# Designing an antibody against a CpXC domain-containing protein

How can one antibody cover greasy side chains while also satisfying the charges around them? This site on a CpXC domain-containing protein from a Chloroflexota bacterium mixes exposed nonpolar residues with arginines, glutamates and backbone groups able to form hydrogen bonds. The structures here are models, so every effect on binding is a prediction, not a measurement.

The target sequence is: MRRESTRVVCGFGHQFETSVYRSANVTRAPELRQAIVSGQFNLTICPVCANESYADVPFLYHDTETSLRVWVYPDRNRHAREEILAKIRRAAVIVNTVLPTDRSGPELIFGLDELRDLIA

The starting antibody Fv is: VH: EVQLVESGAEVKKPGASVKVSCKASGYTFTDYFLHWVRQAPGQRLEWMGWIHPGAGKAKYSQKFQDRVTITRDTSASTAYMELSSLRSEDTAIYYCARLEIYRLPGGIYRLTGDLDYWGQGTLVTVSS VL: QSALTQPASVSGSPGQSITISCTGTSSDIEDYDYVSWFQQHPGKAPKLMLYDVSKRASGVSSRFSGSKSGNTASLTISGLQAEDEADYYCSSDGYGMTFVFGGGTKLTVL

Predicted starting complex, target first:
Amino acid sequence: MRRESTRVVCGFGHQFETSVYRSANVTRAPELRQAIVSGQFNLTICPVCANESYADVPFLYHDTETSLRVWVYPDRNRHAREEILAKIRRAAVIVNTVLPTDRSGPELIFGLDELRDLIA
Amino acid sequence: EVQLVESGAEVKKPGASVKVSCKASGYTFTDYFLHWVRQAPGQRLEWMGWIHPGAGKAKYSQKFQDRVTITRDTSASTAYMELSSLRSEDTAIYYCARLEIYRLPGGIYRLTGDLDYWGQGTLVTVSS
Amino acid sequence: QSALTQPASVSGSPGQSITISCTGTSSDIEDYDYVSWFQQHPGKAPKLMLYDVSKRASGVSSRFSGSKSGNTASLTISGLQAEDEADYYCSSDGYGMTFVFGGGTKLTVL
Repeated sequence: MRRESTRVVCGFGHQFETSVYRSANVTRAPELRQAIVSGQFNLTICPVCANESYADVPFLYHDTETSLRVWVYPDRNRHAREEILAKIRRAAVIVNTVLPTDRSGPELIFGLDELRDLIA
Repeated sequence: EVQLVESGAEVKKPGASVKVSCKASGYTFTDYFLHWVRQAPGQRLEWMGWIHPGAGKAKYSQKFQDRVTITRDTSASTAYMELSSLRSEDTAIYYCARLEIYRLPGGIYRLTGDLDYWGQGTLVTVSS
Repeated sequence: QSALTQPASVSGSPGQSITISCTGTSSDIEDYDYVSWFQQHPGKAPKLMLYDVSKRASGVSSRFSGSKSGNTASLTISGLQAEDEADYYCSSDGYGMTFVFGGGTKLTVL
């Protein structure tokens, strides 16, 4: 729902706080879909050197129109796919016992490139 | 005291270019982003772009990216905005403004999006 | 580019309170706490009044306050005075440290 503060390190080692989305409900906020497509989503600017980079944090992409609900994790976490999936499914049971068998698409992907391919 | 002093008013013909300067004083010029914002008569404020003077990097509004160039001279503590291929709708007051950057303990920075000091504005009139 | 929507004008009498609204998208207002308000008198540069939705810039009177609800941010001026007559602009942080401004609201003090 809201942007959350996080600490990032730019490609030249500078630390700064910035606000990032941990969830993108593109049904409620269709502009976020456009930001993902255009490379603007969770884009950060280093206040020291102006280096642009994607804030590579896990977030939930949700689109009720296409029944798509997918977690997007950093590509560096790909090796932990099964562990992350288990955590996602365990958290879903605790919060809500909703197990729709007609859910479209994957539960978990890695990196914005996979997300852009999925929603194209 | 922080001051941003812009160059004087300009009158241009369509198709020409204009270069507005913004001289900064009272702070470390290279540490703060400078933004350019324009205001046509009776119209809203319109963001054009920014420069980070220390890094020499600039970013432009999609609307202006084909016609605007933002530069700086660090030895003169001065930023420049050049707008080319001028049209009558480019008649406006052009402002430079400083973006405040907060520093936190441990060498961590935080941006707030706070344009705290503004130049006096430069009127650019484009008429045939 | 996105734009923030403000009423074109508002008016009030000295001593009254008035509120100026600023409506945007979820990525402009609801999801984000970096909304600023600027005051602009005729012939003058804008002056920062509020930032981070509700924080007053240095030297700004406590008569100026800010809030947000949903996709709408609000500037409230209490104890209205003649010098408050000006144009007021909201802004929010865009992607990549870009800025989105509202269309401005002319406040008239009658």

Antibody residues carry H: for the heavy chain or L: for the light chain, and target residues have no prefix. Numbering is sequential along each chain.

At the start, the heavy chain covers I45 through E52 and the strand from Q15 to E17, while the light chain reaches R3, R28, E31 and A35. Each variant is built on and compared with the current lead, the best design so far.

## H:I108V and L:F99V

What happens when two hydrophobic side chains shrink? Predicted binding is unchanged. In CDR-H3, H:I108 rests against R7, Q15 and F16, whereas valine keeps only F16. Position L:99 in CDR-L3 has no lasting target contact in either form. The starting design remains the current lead.

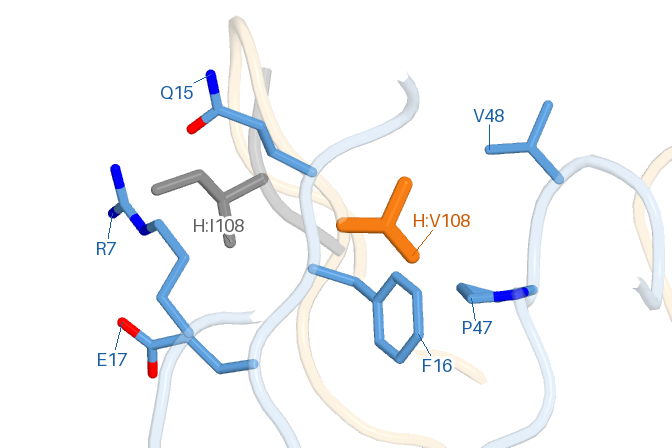
H:I108V is shown near R7, Q15 and F16, with the old side chain gray, the new one orange and target residues blue. The close-ups each come from a single predicted structure, whose polar contacts are dashed; the text goes by what most predictions agree on, which may be fewer bonds.

## H:F33Y and H:I108L

Do an added hydroxyl and a shifted branch matter? They leave predicted binding about the same. In CDR-H1, H:Y33 trades phenylalanine's contact with I45 for a hydrogen bond to the C46 backbone, still lying against P47 and A50. H:L108 keeps isoleucine's partners. Neither mutation is kept.

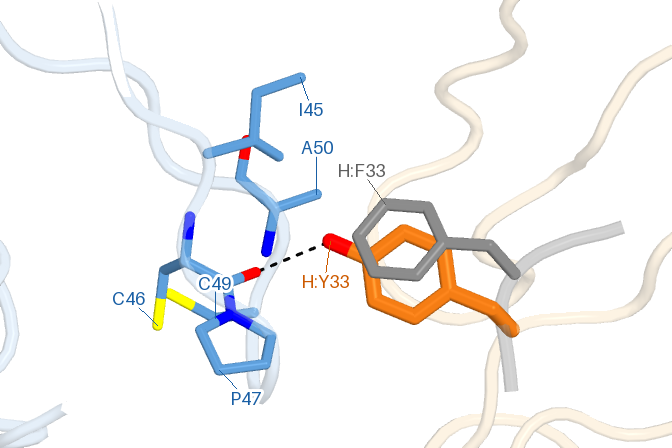
H:F33Y is shown with I45, C46, P47 and A50.

## H:A55S and H:Y109E

How does the heavy chain take two more polar residues? Predicted binding holds steady. In CDR-H2, serine only grazes C49, where alanine sits snugly. In CDR-H3, H:Y109 pairs its backbone with Q15 and E17 and leans on P47 and V48, while glutamate retains just the E17 and P47 interactions. The current lead stays.

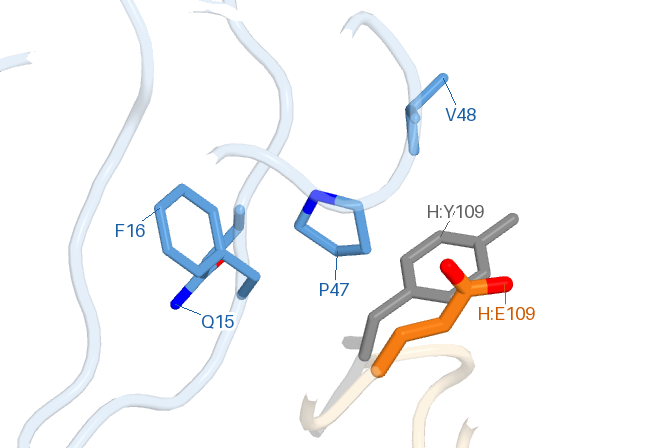
H:Y109E appears beside Q15, F16, P47 and V48.

## H:D114A

What does removing an acid from CDR-H3 do? It improves predicted binding, and this variant becomes the current lead. Neither aspartate nor alanine makes steady contact with the target. Elsewhere, H:H52 settles against V48 and L:D31 loses its salt bridge to R28, but these shifts do not clearly explain the gain.

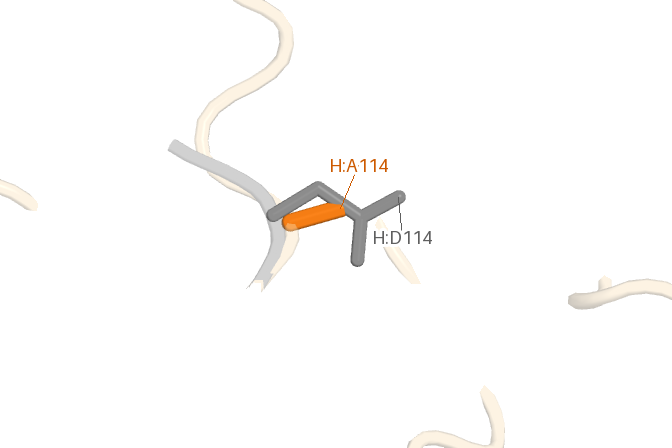
H:D114A is shown with no target residue near enough to draw.

## H:Y109H

How does a smaller, more polar ring fare at H:109? Predicted binding is reduced, so tyrosine stays. Histidine still meets P47 and V48 and pairs with the E17 backbone, but loses the bond to Q15. Nearby, H:L111 moves from P47 to E17, T18 and I45.

The glutamate variant also loses the Q15 bond without penalty, so the wider rearrangement of the loop is a likelier cause.

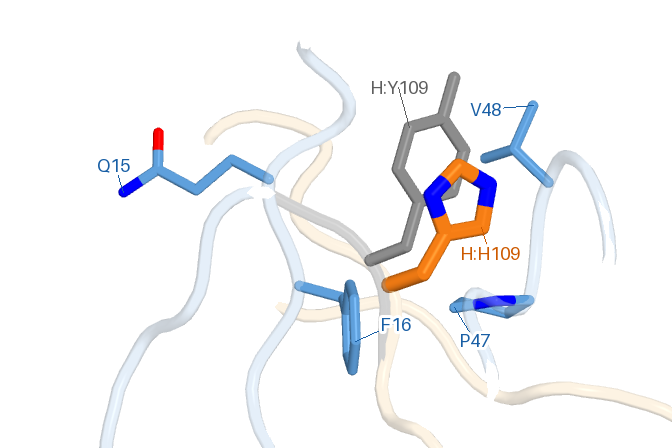
H:Y109H is drawn with Q15, F16, P47 and V48.

## H:L104D

What if a CDR-H3 leucine becomes an acid? There is no real change in predicted binding. H:L104 lies against E17, while aspartate finds no steady partner, which suggests that this contact contributes little. The mutation is not carried forward.

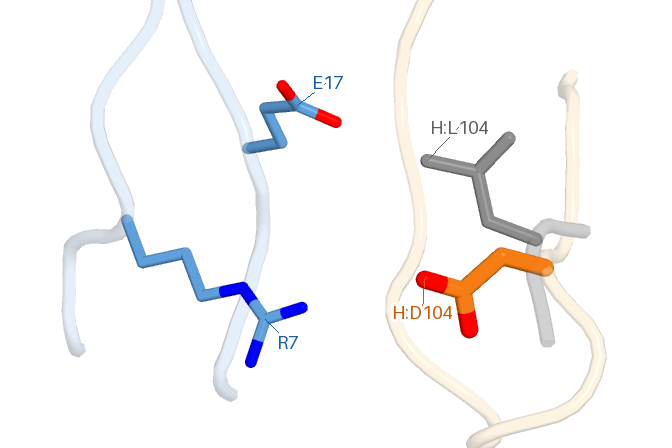
H:L104D is shown with R7 and E17.

## L:D28E and L:Y95F

What comes of lengthening an acid and removing a hydroxyl? Predicted binding is improved, and both mutations join the current lead. In CDR-L3, L:Y95 touches A35 and Q40, whereas phenylalanine nestles among R3, Y21, L32 and A35. Without a hydroxyl to keep solvated, the ring may fit this largely nonpolar patch more easily.

In CDR-L1, position L:28 has no steady target contact before or after, but L:D31 regains its R28 salt bridge and bonds to the M1 backbone. Either mutation could contribute.

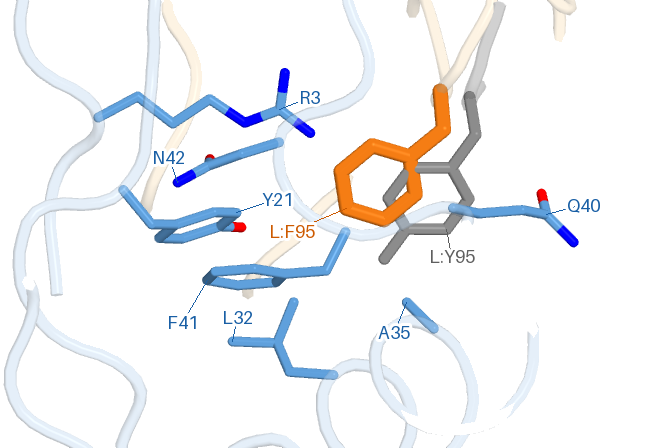
L:Y95F appears among R3, Y21, L32, A35 and Q40.

## L:S27T and L:F95L

And if a CDR-L1 serine gains a methyl while that ring becomes leucine? Predicted binding stays level. L:T27 keeps a hydrogen bond to E31 and reaches L32, though serine's backbone bond to E31 disappears. L:L95 only brushes Y21, E31, L32 and A35. The contacts do not explain why this looser fit is tolerated. Neither mutation is adopted.

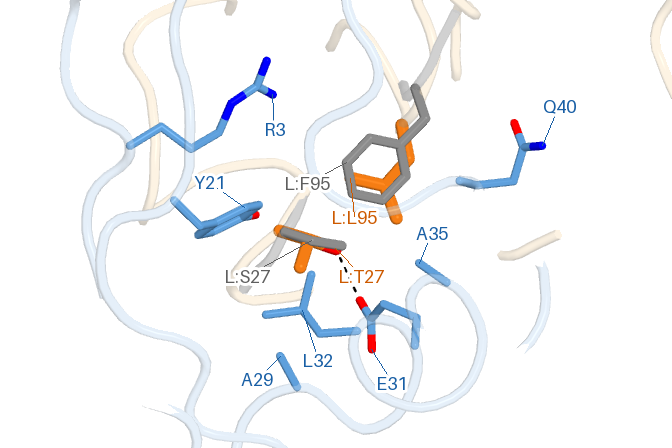
L:F95L and L:S27T are shown with Y21, E31, L32 and A35.

## H:I108V

Does valine at H:108 behave differently when introduced alone? Again, predicted binding is unchanged. This time it reaches R7, Q15 and F16 just as isoleucine does, so the extra carbon seems dispensable. The current lead keeps isoleucine.

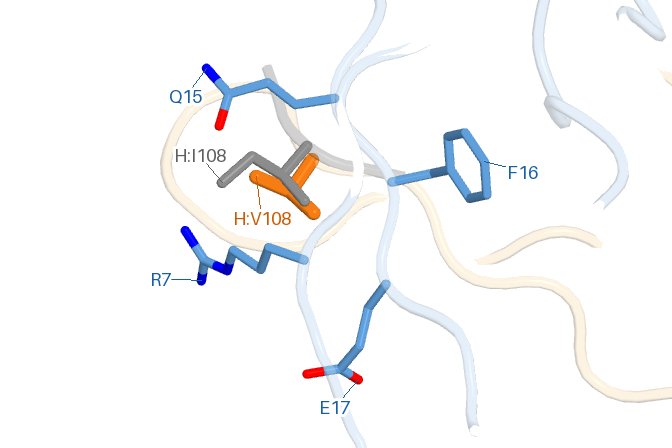
H:I108V is drawn beside R7, Q15, F16 and E17.

## L:G96D

What follows when a CDR-L3 glycine acquires an acidic side chain? The mutation reduces predicted binding and is dropped. Glycine skims I45, while aspartate presses against it and brings a negative charge near E52. Repulsion probably outweighs the added packing, and losing glycine's backbone freedom may also cost something.

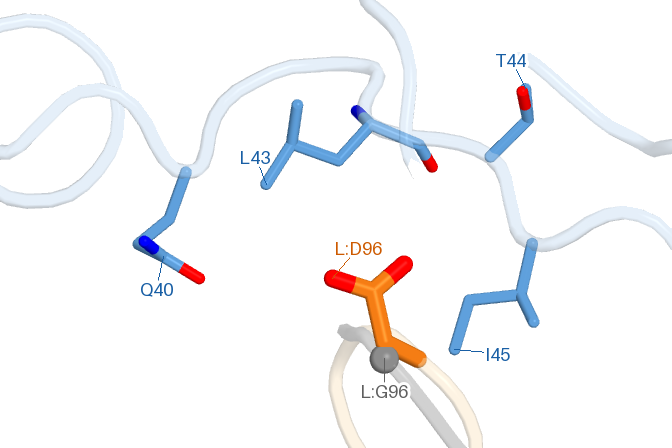
L:G96D is shown with Q40, L43, T44 and I45.

## H:L111F

Does a larger hydrophobe in CDR-H3 make a difference? Predicted binding is much the same. Phenylalanine adds I45 to leucine's contact with P47, but L:F95 slips off L32 and L:D31 loses its R28 salt bridge. Gains and losses may cancel, and leucine stays.

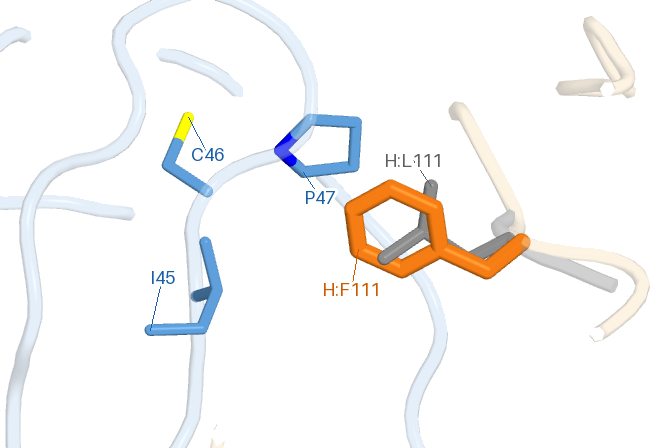
H:L111F appears next to I45, C46 and P47.

## H:R110L and L:F95R

What if CDR-H3 gives up an arginine and CDR-L3 gains one? Together they reduce predicted binding, and the current lead stands. H:L110 still touches E17 but cannot form arginine's salt bridge with it. L:R95 leaves R3, Y21 and L32, making only glancing contact with A35 and Q40. A positive charge plausibly suits a nonpolar patch beside R3 poorly, although the two effects cannot be separated.

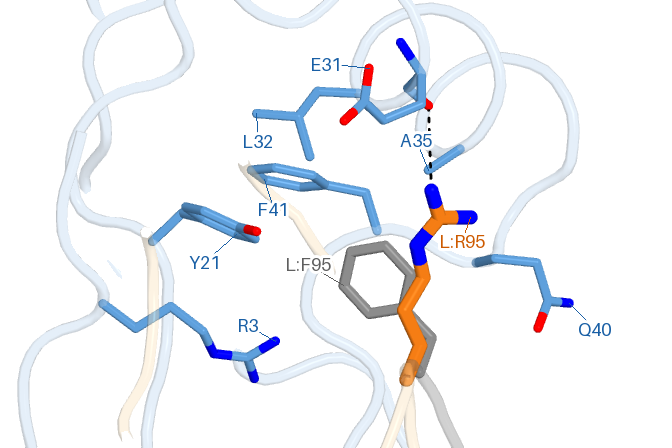
L:F95R is drawn with R3, Y21, L32, A35 and Q40.

## H:I108Y and L:F95L

How about adding a ring at H:108 and removing the one at L:95? The pair leaves predicted binding unchanged. H:Y108 meets R7, Q15 and F16, as isoleucine does. L:L95 again sits loosely, near R3, A35 and Q40, giving up phenylalanine's hold on Y21 and L32. An aromatic ring there may therefore be optional. Neither mutation is retained.

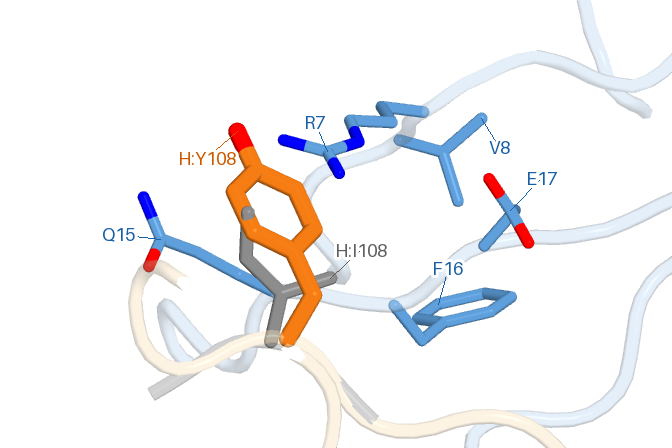
H:I108Y is shown beside R7, Q15 and F16.

## H:L104F and L:D31P

What do a phenylalanine in CDR-H3 and a proline in CDR-L1 bring? Predicted binding hardly moves. H:F104 meets E17 more faintly than leucine does. L:P31 merely grazes M1 and R3, surrendering aspartate's hydrogen bonds to M1, R3 and Y21 and its R28 salt bridge. L:T25 and L:S27 also lose their bonds to E31.

A new salt bridge from L:D93 to R3 may compensate in part, but the contacts do not fully account for this tolerance. The current lead stays.

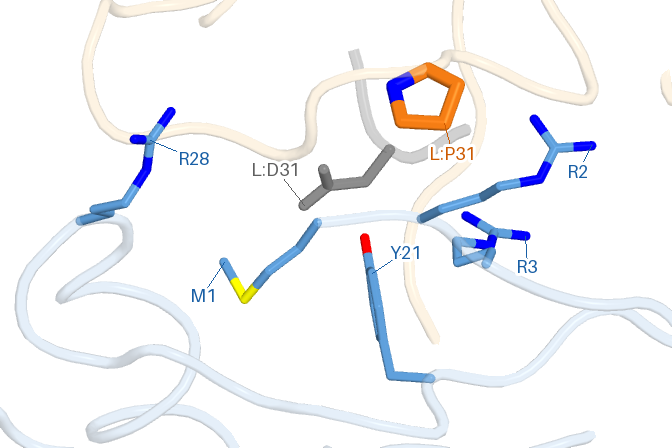
L:D31P appears with M1, R2, R3, Y21 and R28.

## L:D93G and L:M97L

What happens when CDR-L3 loses an acid and swaps methionine for leucine? Predicted binding improves, making this variant the current lead. Position L:93 has no steady target contact in either form, and L:L97 rests on I45 as methionine does. Meanwhile, L:D31 lets go of M1 and exchanges its backbone bond with R3 for packing.

Glycine may relax the loop, or the less flexible leucine may cost less to hold in place. The contacts do not settle which mutation matters.

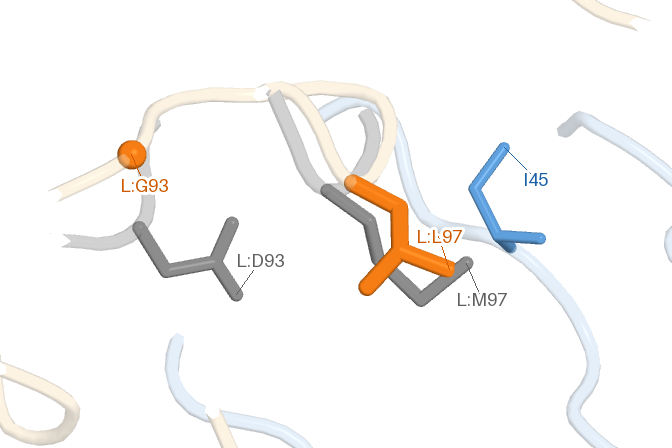
L:M97L and L:D93G are shown with I45.

## H:I101T and L:S26Y

How do a more polar CDR-H3 residue and a bulkier CDR-L1 residue combine? The result is reduced predicted binding, and both are discarded. Threonine loosens the contact that H:I101 makes with P47. L:Y26 lies against P30 and E31 in place of serine's hydrogen bond to R28, and L:T25 and L:S27 lose bonds to E31. Since the L:D31P variant tolerates losing those E31 bonds, the changes at P47 or R28 may matter more.

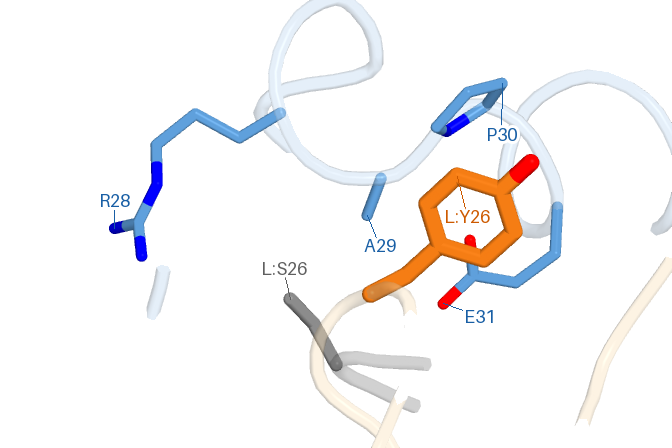
L:S26Y is drawn with R28, A29, P30 and E31.

## The final design and what the target wants

The best design carries H:D114A, L:D28E, L:Y95F, L:D93G and L:M97L, and its predicted binding is greatly improved over the start.

Its sequence is: VH: EVQLVESGAEVKKPGASVKVSCKASGYTFTDYFLHWVRQAPGQRLEWMGWIHPGAGKAKYSQKFQDRVTITRDTSASTAYMELSSLRSEDTAIYYCARLEIYRLPGGIYRLTGALDYWGQGTLVTVSS VL: QSALTQPASVSGSPGQSITISCTGTSSEIEDYDYVSWFQQHPGKAPKLMLYDVSKRASGVSSRFSGSKSGNTASLTISGLQAEDEADYYCSSGGFGLTFVFGGGTKLTVL

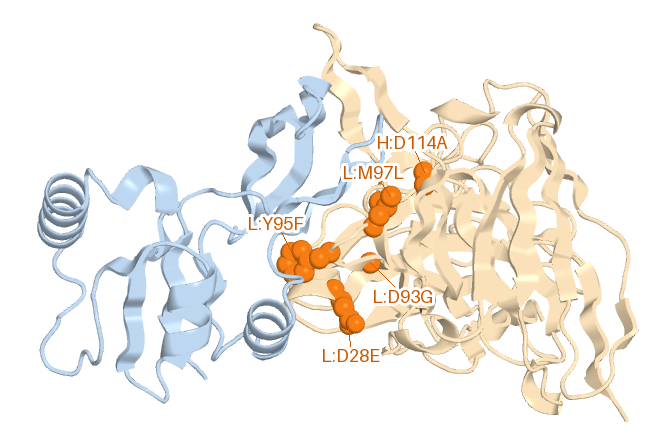
The final complex shows the target in pale blue, the antibody in pale orange and the mutated side chains as orange spheres.

The predictions favor nonpolar cover over two patches. Around I45, P47, V48 and A50, it comes from the rings of H:F33, H:W50 and H:Y109 and the aliphatic H:I101, H:L111 and L:L97. Around Y21, L32, A35 and F41, it comes from L:F95, where leucine is tolerated in paired mutations.

Polar partners surround these patches. H:H52 bonds to the backbone of P47 and V48, the H:Y109 backbone pairs with Q15 and E17, and H:K59 meets E52. The small hydroxyl residues L:T25, L:S26 and L:S27 engage E31 and R28, and the acids L:E30 and L:D31 face R28, though L:D31 appears replaceable. Positions H:104 and H:108 accept varied side chains with no predicted gain.

The models also favor variants that replace the noncontacting aspartates H:D114 and L:D93 with small residues, the latter tested only alongside L:M97L. They disfavor histidine at H:109 and aspartate at L:96 near E52. They also argue against H:R110L with L:F95R and H:I101T with L:S26Y, pairs that each loosen nonpolar packing and give up a polar bond.